Side-chain replacements in a minibinder against ribonuclease P protein

Target, the ribonuclease P protein component from Alphaproteobacteria: MTRPAVERLKRRAEFVALSRAKRSTAQPGLVLQAAKRRDLPGPTRPGLTDNAVRIGFTASKKVGGAVQRNRAKRRLRAIADEVLVPHAKSGVDFVLIARAGTLDRRFDDLRTDMEKAMKRLKVWTISDDRNTTPNAHQPSRQDGRGSSE

Starting binder, a 75-residue minibinder: HHLSEEEKRRKLRMLYEDFEEEMEDLVDDARSKVRKALESGKDVEEKLAKIFRKFEKNVAIMESDYYEARRKILQ

Computed backbone of the complex, before any changes:
């Protein structure tokens, strides 16, 4: 069992498309947007594999200046690496949006936020060590996790 | 607690990619502020000096964050 490949959404058109899909939920530490990959406007997008996880990250201006927004996005990338990628429903594109509270929220609470958001949008898959998420090529848990300090 | 060598490599690649994206964001932010200062036509030299000092500070912070994250991965 291998960890799915991850592709970063970077183009403005991709972020606009996910916002227009109107499938989002807000949690205290993040906003999750999701859309079926095939429902996005334009041609079918290439992925590394059919089961690749595609994620974009952005930050609200309410988070602060450029450094604060970068730090908030790092926290979300760590949460996504740990929680979203291993549980993501196939064929769905995601955007995570940092909020004013993202920097100050405990990392354990961000984990809970991520899980709740995914379950609310029905994009959570049940996972265990043997079925969906061997961690052979997982993006870093520690480099962006912010540790439980 | 201990990462395998493959996990360390994966986390380092992610760290490098994130650093590159964040540097692009800092540069874009500074360029936008420079453009606005030049368009204002008022106190331009003072505004530019503040923009460049802030940019240097932001880069130093991001470099510090990068080395701290790298150290944690390599522990």

The site lay mainly on helical target residues Ala66, Val67, Arg69, Asn70, Arg71, Lys73, Arg74, Arg77 and Asp81, with Arg8 in a strand and Arg3 and Lys10 in loops. This largely basic surface faced the binder's first and second helices. All structures and binding effects described here came from computational prediction, and none was measured. Each design made one replacement in the parent, meaning the best binder up to that point, and was compared with it.

1. After p.Leu3Phe, the predicted affinity for the target was about the same. Binder position 3 lay in a loop near the N terminus, where neither leucine nor phenylalanine kept a steady contact with the target. The aromatic ring apparently had nothing to engage, and the starting binder remained the parent.

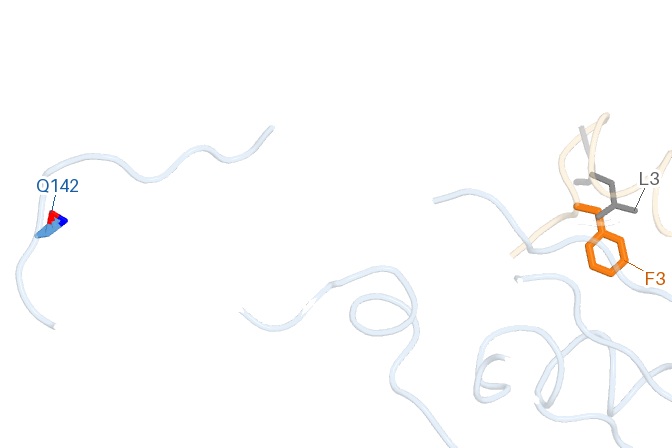
The p.Leu3Phe replacement and target Gln142, with the old side chain in gray, the new one in orange and the target in blue. In every panel, a dashed line is a polar contact in that particular model; the description keeps to bonds found in a majority of the models.

2. The p.Asp29Trp replacement was predicted to make the binder bind far worse. Asp29, in the binder's first helix, had rested against target Ala66, whereas tryptophan found no lasting partner. The pose shifted: binder Ile61 met target Val67, but binder Met14 came away from target Arg77 and binder Leu26 from target Ala66. The bulky indole may have been hard to accommodate in the original pose, and it also removed a negative charge near a basic surface. The parent was kept.

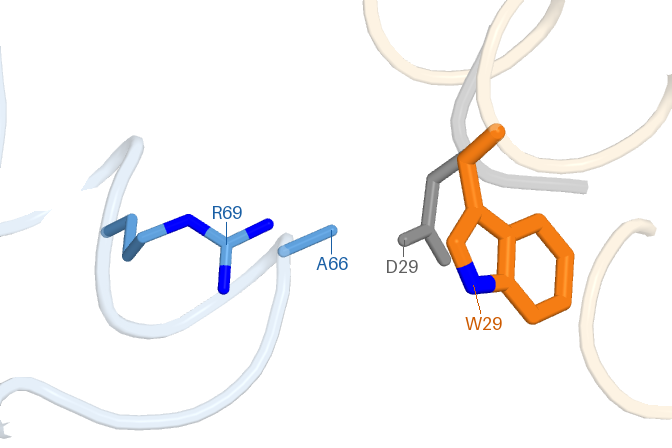
Binder position 29 in p.Asp29Trp, shown with target Ala66 and Arg69.

3. The p.Met62Gln mutant was classed by the prediction as affinity-enhancing. Met62, in the binder's second helix, had only grazed target Asn70, while glutamine hydrogen-bonded to it. An amide of similar length to methionine probably suited this polar neighbor better than a thioether did. Elsewhere, binder Glu21 gained a salt bridge to target Arg77, and binder Met14 lost its contact with that arginine. This design became the parent.

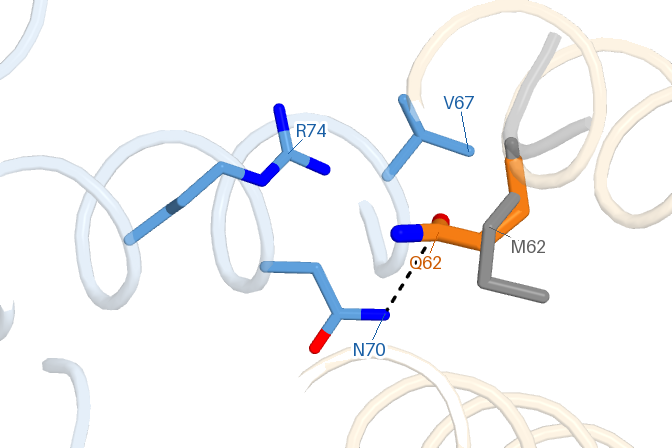
The p.Met62Gln replacement beside target Val67, Asn70 and Arg74.

4. The p.Glu22Tyr variant was predicted to bind far worse. Glu22, in the binder's first helix, had formed salt bridges with target Arg74 and Arg77, besides lying against target Asn70 and making a hydrogen bond with it that involved backbone. Tyrosine preserved the Asn70 contacts and hydrogen-bonded to the same arginines, but could not pair with their charge. Binder Glu21 gained a salt bridge to target Lys73, while binder Asp65 no longer nestled against target Arg74. Neutral hydrogen bonds seemed a poor substitute for a carboxylate here, and Glu22 was retained.

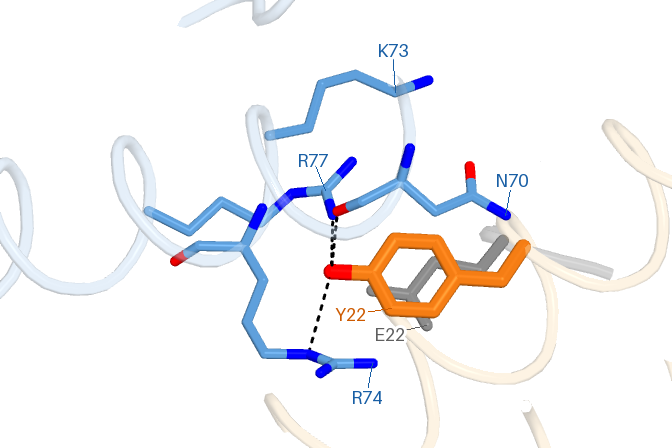
Binder position 22 in p.Glu22Tyr, with target Asn70, Lys73, Arg74 and Arg77.

5. After p.Met14Trp, the computed affinity was lower. In the parent, Met14 of the binder's first helix had leaned on target Asp81. Tryptophan touched target Val6 instead, and binder Gln62 settled against target Asn70. These new contacts did not make up the difference, perhaps because flexible methionine fitted the surface near Asp81 better than a rigid ring could. The replacement was dropped.

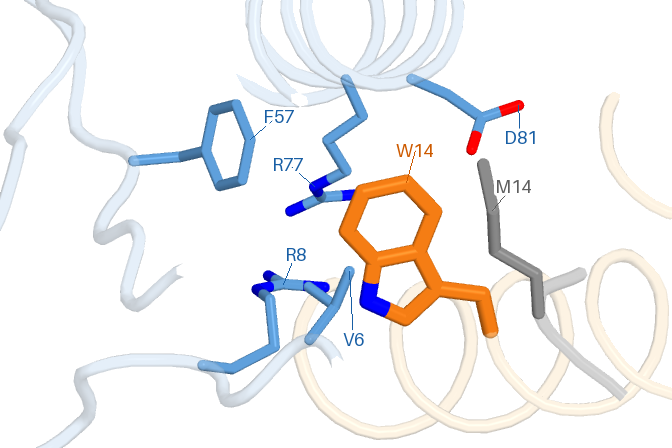
The p.Met14Trp replacement among target Val6, Arg8, Phe57, Arg77 and Asp81.

6. The p.Leu26Ile replacement weakened predicted binding. Leu26, in the binder's first helix, had sat against target Ala66, but isoleucine only brushed target Ala66, Val67 and Asn70. Farther off, binder Arg10 lost its close contact with target Arg3 and binder Met14 left target Asp81, although binder Glu21 gained a salt bridge to target Lys10. Because leucine and isoleucine are similarly hydrophobic, the looser fit against Ala66 was a plausible cause. The parent stayed unchanged.

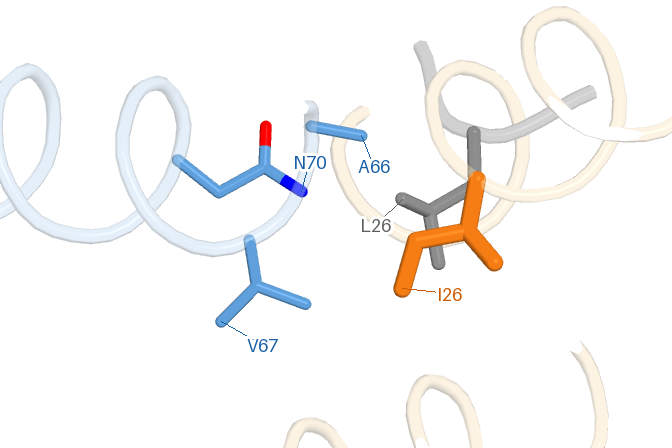
Binder position 26 in p.Leu26Ile, facing target Ala66, Val67 and Asn70.

7. The p.Glu22Met mutant was classed as strongly affinity-reducing in the prediction. Methionine lay against target Asn70 and Arg74, but gave up the salt bridges to target Arg74 and Arg77 and the hydrogen bond with Asn70. Since methionine is close to glutamate in size, bulk was an unlikely explanation. Together with the tyrosine result, this suggested that binder position 22 needed negative charge, and glutamate stayed.

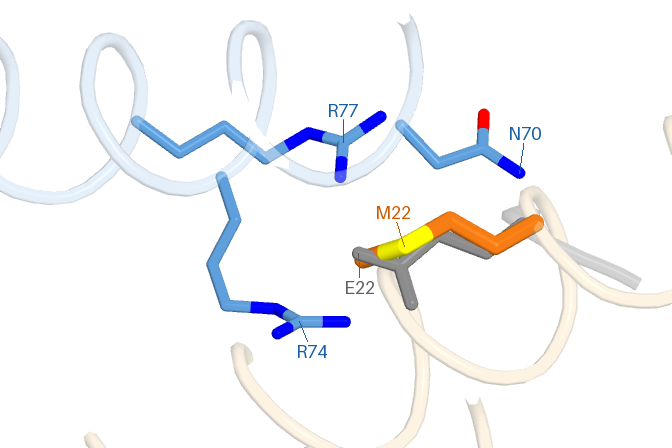
The p.Glu22Met replacement with target Asn70, Arg74 and Arg77.

8. The p.Leu26Val variant was expected to bind about as well as the parent. Valine maintained the contact with target Ala66, and binder Asp29 gained a hydrogen bond to that alanine's backbone. Binder Arg10 moved away from target Arg3 and lost its salt bridge to target Asp81. Valine and isoleucine both branch at the beta carbon, so branching alone could not explain their different outcomes; keeping a close fit to Ala66 seemed more relevant. With no clear gain, Leu26 remained.

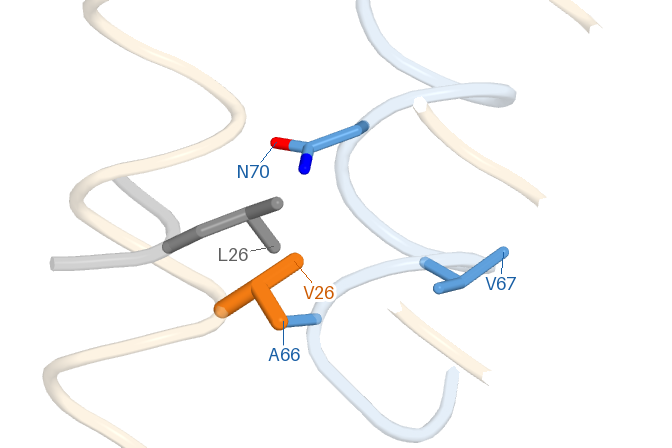
The p.Leu26Val replacement opposite target Ala66, Val67 and Asn70.

9. After p.Asp65Glu, the predicted affinity was higher. Asp65, in the binder's second helix, had formed salt bridges with target Arg71 and Arg74 while pressing against the latter. Glutamate kept the salt bridges without that close packing, and binder Glu21 lost its bridge to target Arg77. The contacts alone did not explain the gain, though the extra methylene may have let the carboxylate meet the arginines at a better angle. This design, carrying Gln62 and Glu65, became the parent.

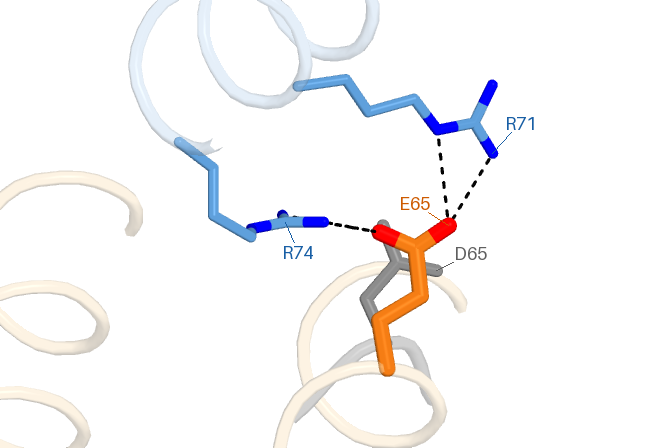
Binder position 65 in p.Asp65Glu, with target Arg71 and Arg74.

10. The p.Glu65His replacement made the modelled binding far weaker. Histidine lay against target Arg74 and hydrogen-bonded to it, but the salt bridges to target Arg71 and Arg74 were gone. Binder Glu22 gained packing against target Arg74, whereas binder Arg10 and Lys11 lost their bridges to target Asp81, and Arg10 parted from target Arg3. A mostly neutral imidazole probably could not offset the neighboring positive charges as either acid had. Glu65 was kept.

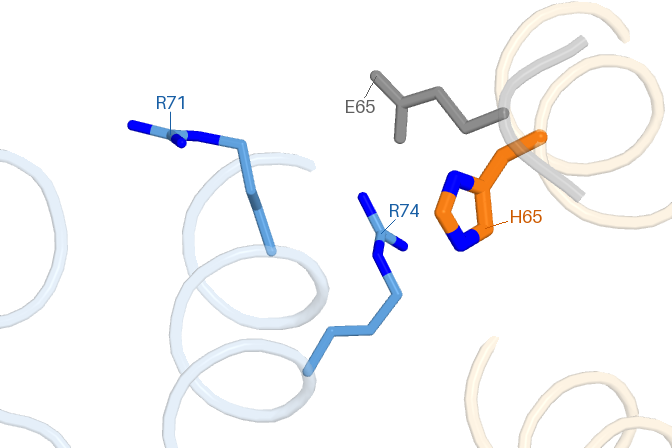
The p.Glu65His replacement next to target Arg71 and Arg74.

11. The prediction placed the p.Arg10Ile mutant in the strongly affinity-reducing class. Arg10, early in the binder's first helix, had formed a salt bridge with target Asp81 and rested against target Arg3 despite their like charges. Isoleucine made no steady contact, and binder Glu21 also lost its bridge to target Arg8. A long, positive side chain appeared useful for reaching this acidic spot on an otherwise basic site. The replacement was discarded.

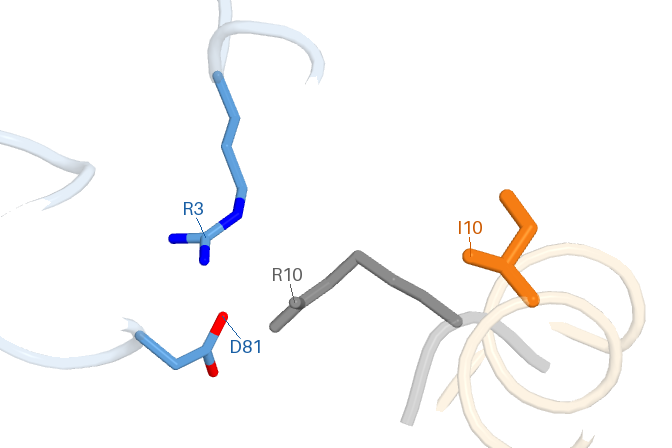
Binder position 10 in p.Arg10Ile, with target Arg3 and Asp81.

12. The p.Asn58Ile variant was computed to bind far worse. Asparagine and isoleucine, in the binder's second helix, both lay against target Val67. Binder Glu22 even gained packing against target Arg74, and binder Gln62 a hydrogen bond to it. A hydrophobic partner might have seemed a natural match for valine, and the contacts did not account for the loss. Asn58 stayed in the parent.

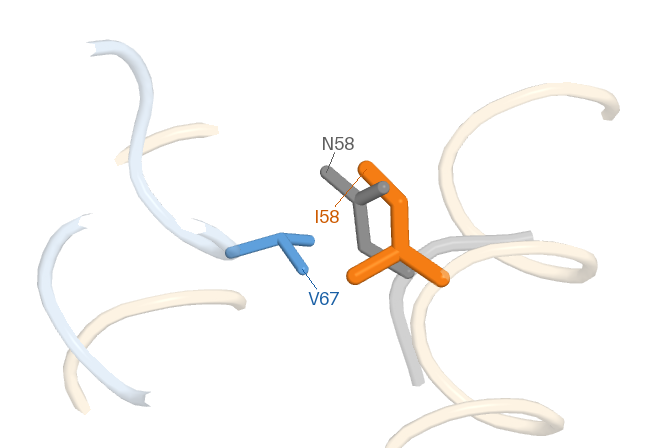
The p.Asn58Ile replacement beside target Val67.

13. After p.Asp18Trp, the expected affinity was essentially unchanged. Asp18, in the binder's first helix, had formed salt bridges with target Arg8 and Arg77 and lain along Arg77. Tryptophan kept only the packing against Arg77. An indole can interact favorably with arginine, which may have compensated for the missing charge. Not every salt bridge therefore seemed essential, but without an improvement Asp18 was retained.

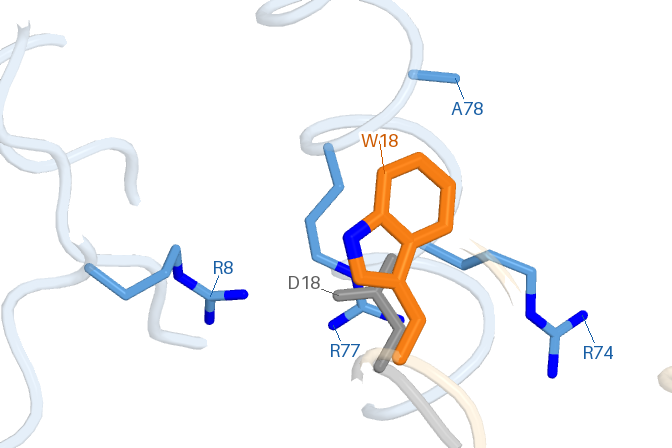
Binder position 18 in p.Asp18Trp, among target Arg8, Arg74, Arg77 and Ala78.

14. The p.Glu22Asp replacement strengthened predicted binding. Aspartate preserved the salt bridges to target Arg74 and Arg77, along with the packing and hydrogen bond at target Asn70. Next door, binder Glu21 came to rest against target Arg8 and Lys10 and gained a salt bridge to Lys10. Unlike tyrosine and methionine, aspartate kept the charge, and its shorter reach may have let the helix sit more snugly. This design became the parent.

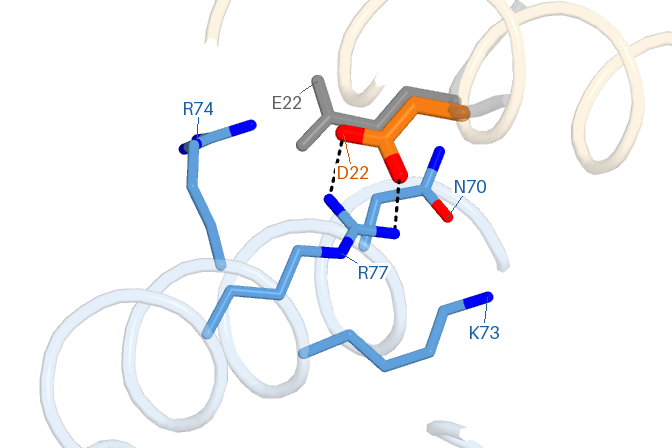
The p.Glu22Asp replacement with target Asn70, Lys73, Arg74 and Arg77.

15. The p.Arg10Ala mutant was classed as affinity-reducing by the prediction. Like isoleucine, alanine lost the contacts with target Arg3 and Asp81, and this time binder Met14 also left Asp81. The shared decline pointed to the absence of arginine's charge and reach. The penalty was smaller than with isoleucine, possibly because alanine favors helices, although the parents also differed. Arg10 was kept.

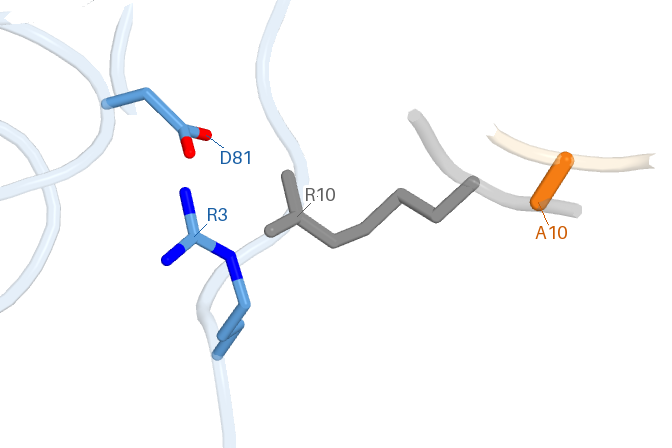
The p.Arg10Ala replacement near target Arg3 and Asp81.

16. The p.Asn58Ile variant, now made in the parent carrying Asp22, was again predicted to bind far worse. Isoleucine still touched target Val67, as asparagine had, and no other contact changes accompanied it. The repeat supported a preference for asparagine over isoleucine, though the contacts again left it unexplained. The parent stood.

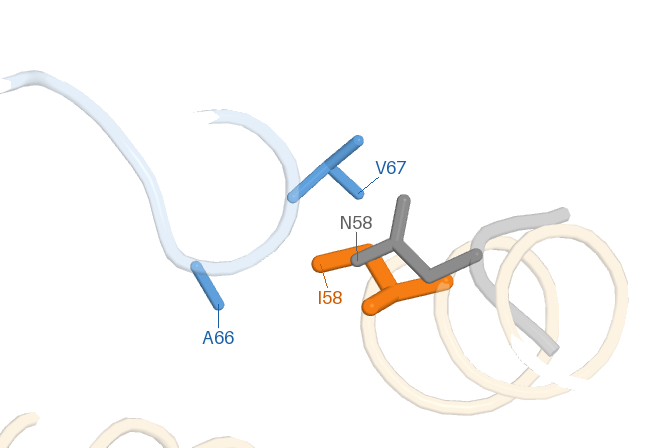
Binder position 58 in p.Asn58Ile, with target Ala66 and Val67.

The best binder overall was design 14, which combined p.Met62Gln, p.Asp65Glu and p.Glu22Asp. It was predicted to bind far better than the starting binder, and its interface was modelled with confidence.

Final binder: HHLSEEEKRRKLRMLYEDFEEDMEDLVDDARSKVRKALESGKDVEEKLAKIFRKFEKNVAIQESEYYEARRKILQ

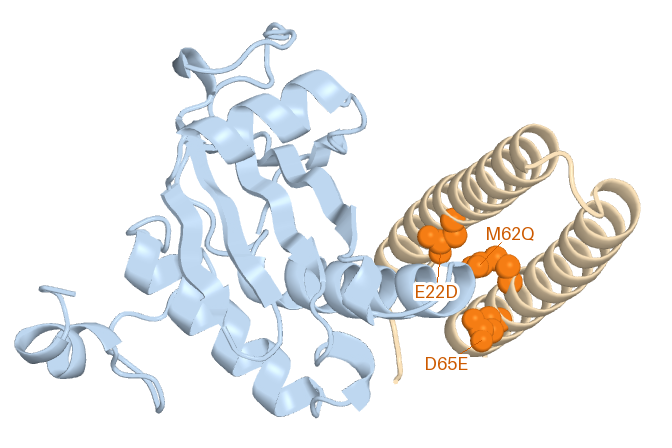
The whole final complex, with the target in pale blue, the binder in pale orange and the side chains that differ from the start as orange spheres.

For this target, the predictions favored acids of the right length facing the arginine-rich helix: binder Asp22 against target Arg74 and Arg77, and binder Glu65 against target Arg71 and Arg74. They also favored an amide at binder position 62 to hydrogen-bond with target Asn70, and a long basic side chain at binder position 10 to reach target Asp81, with flexible Met14 nearby. Around target Ala66 and Val67, they favored keeping binder Asp29, Asn58, and leucine or valine at position 26. Binder Lys11, Glu21 and Asp25 supplied further salt bridges but were never varied, while positions 3 and 18 tolerated the aromatic residues tried. The changes to avoid, on these predictions, were loss of charge at binder positions 10, 22 or 65, tryptophan at 14 or 29, and isoleucine at 26 or 58.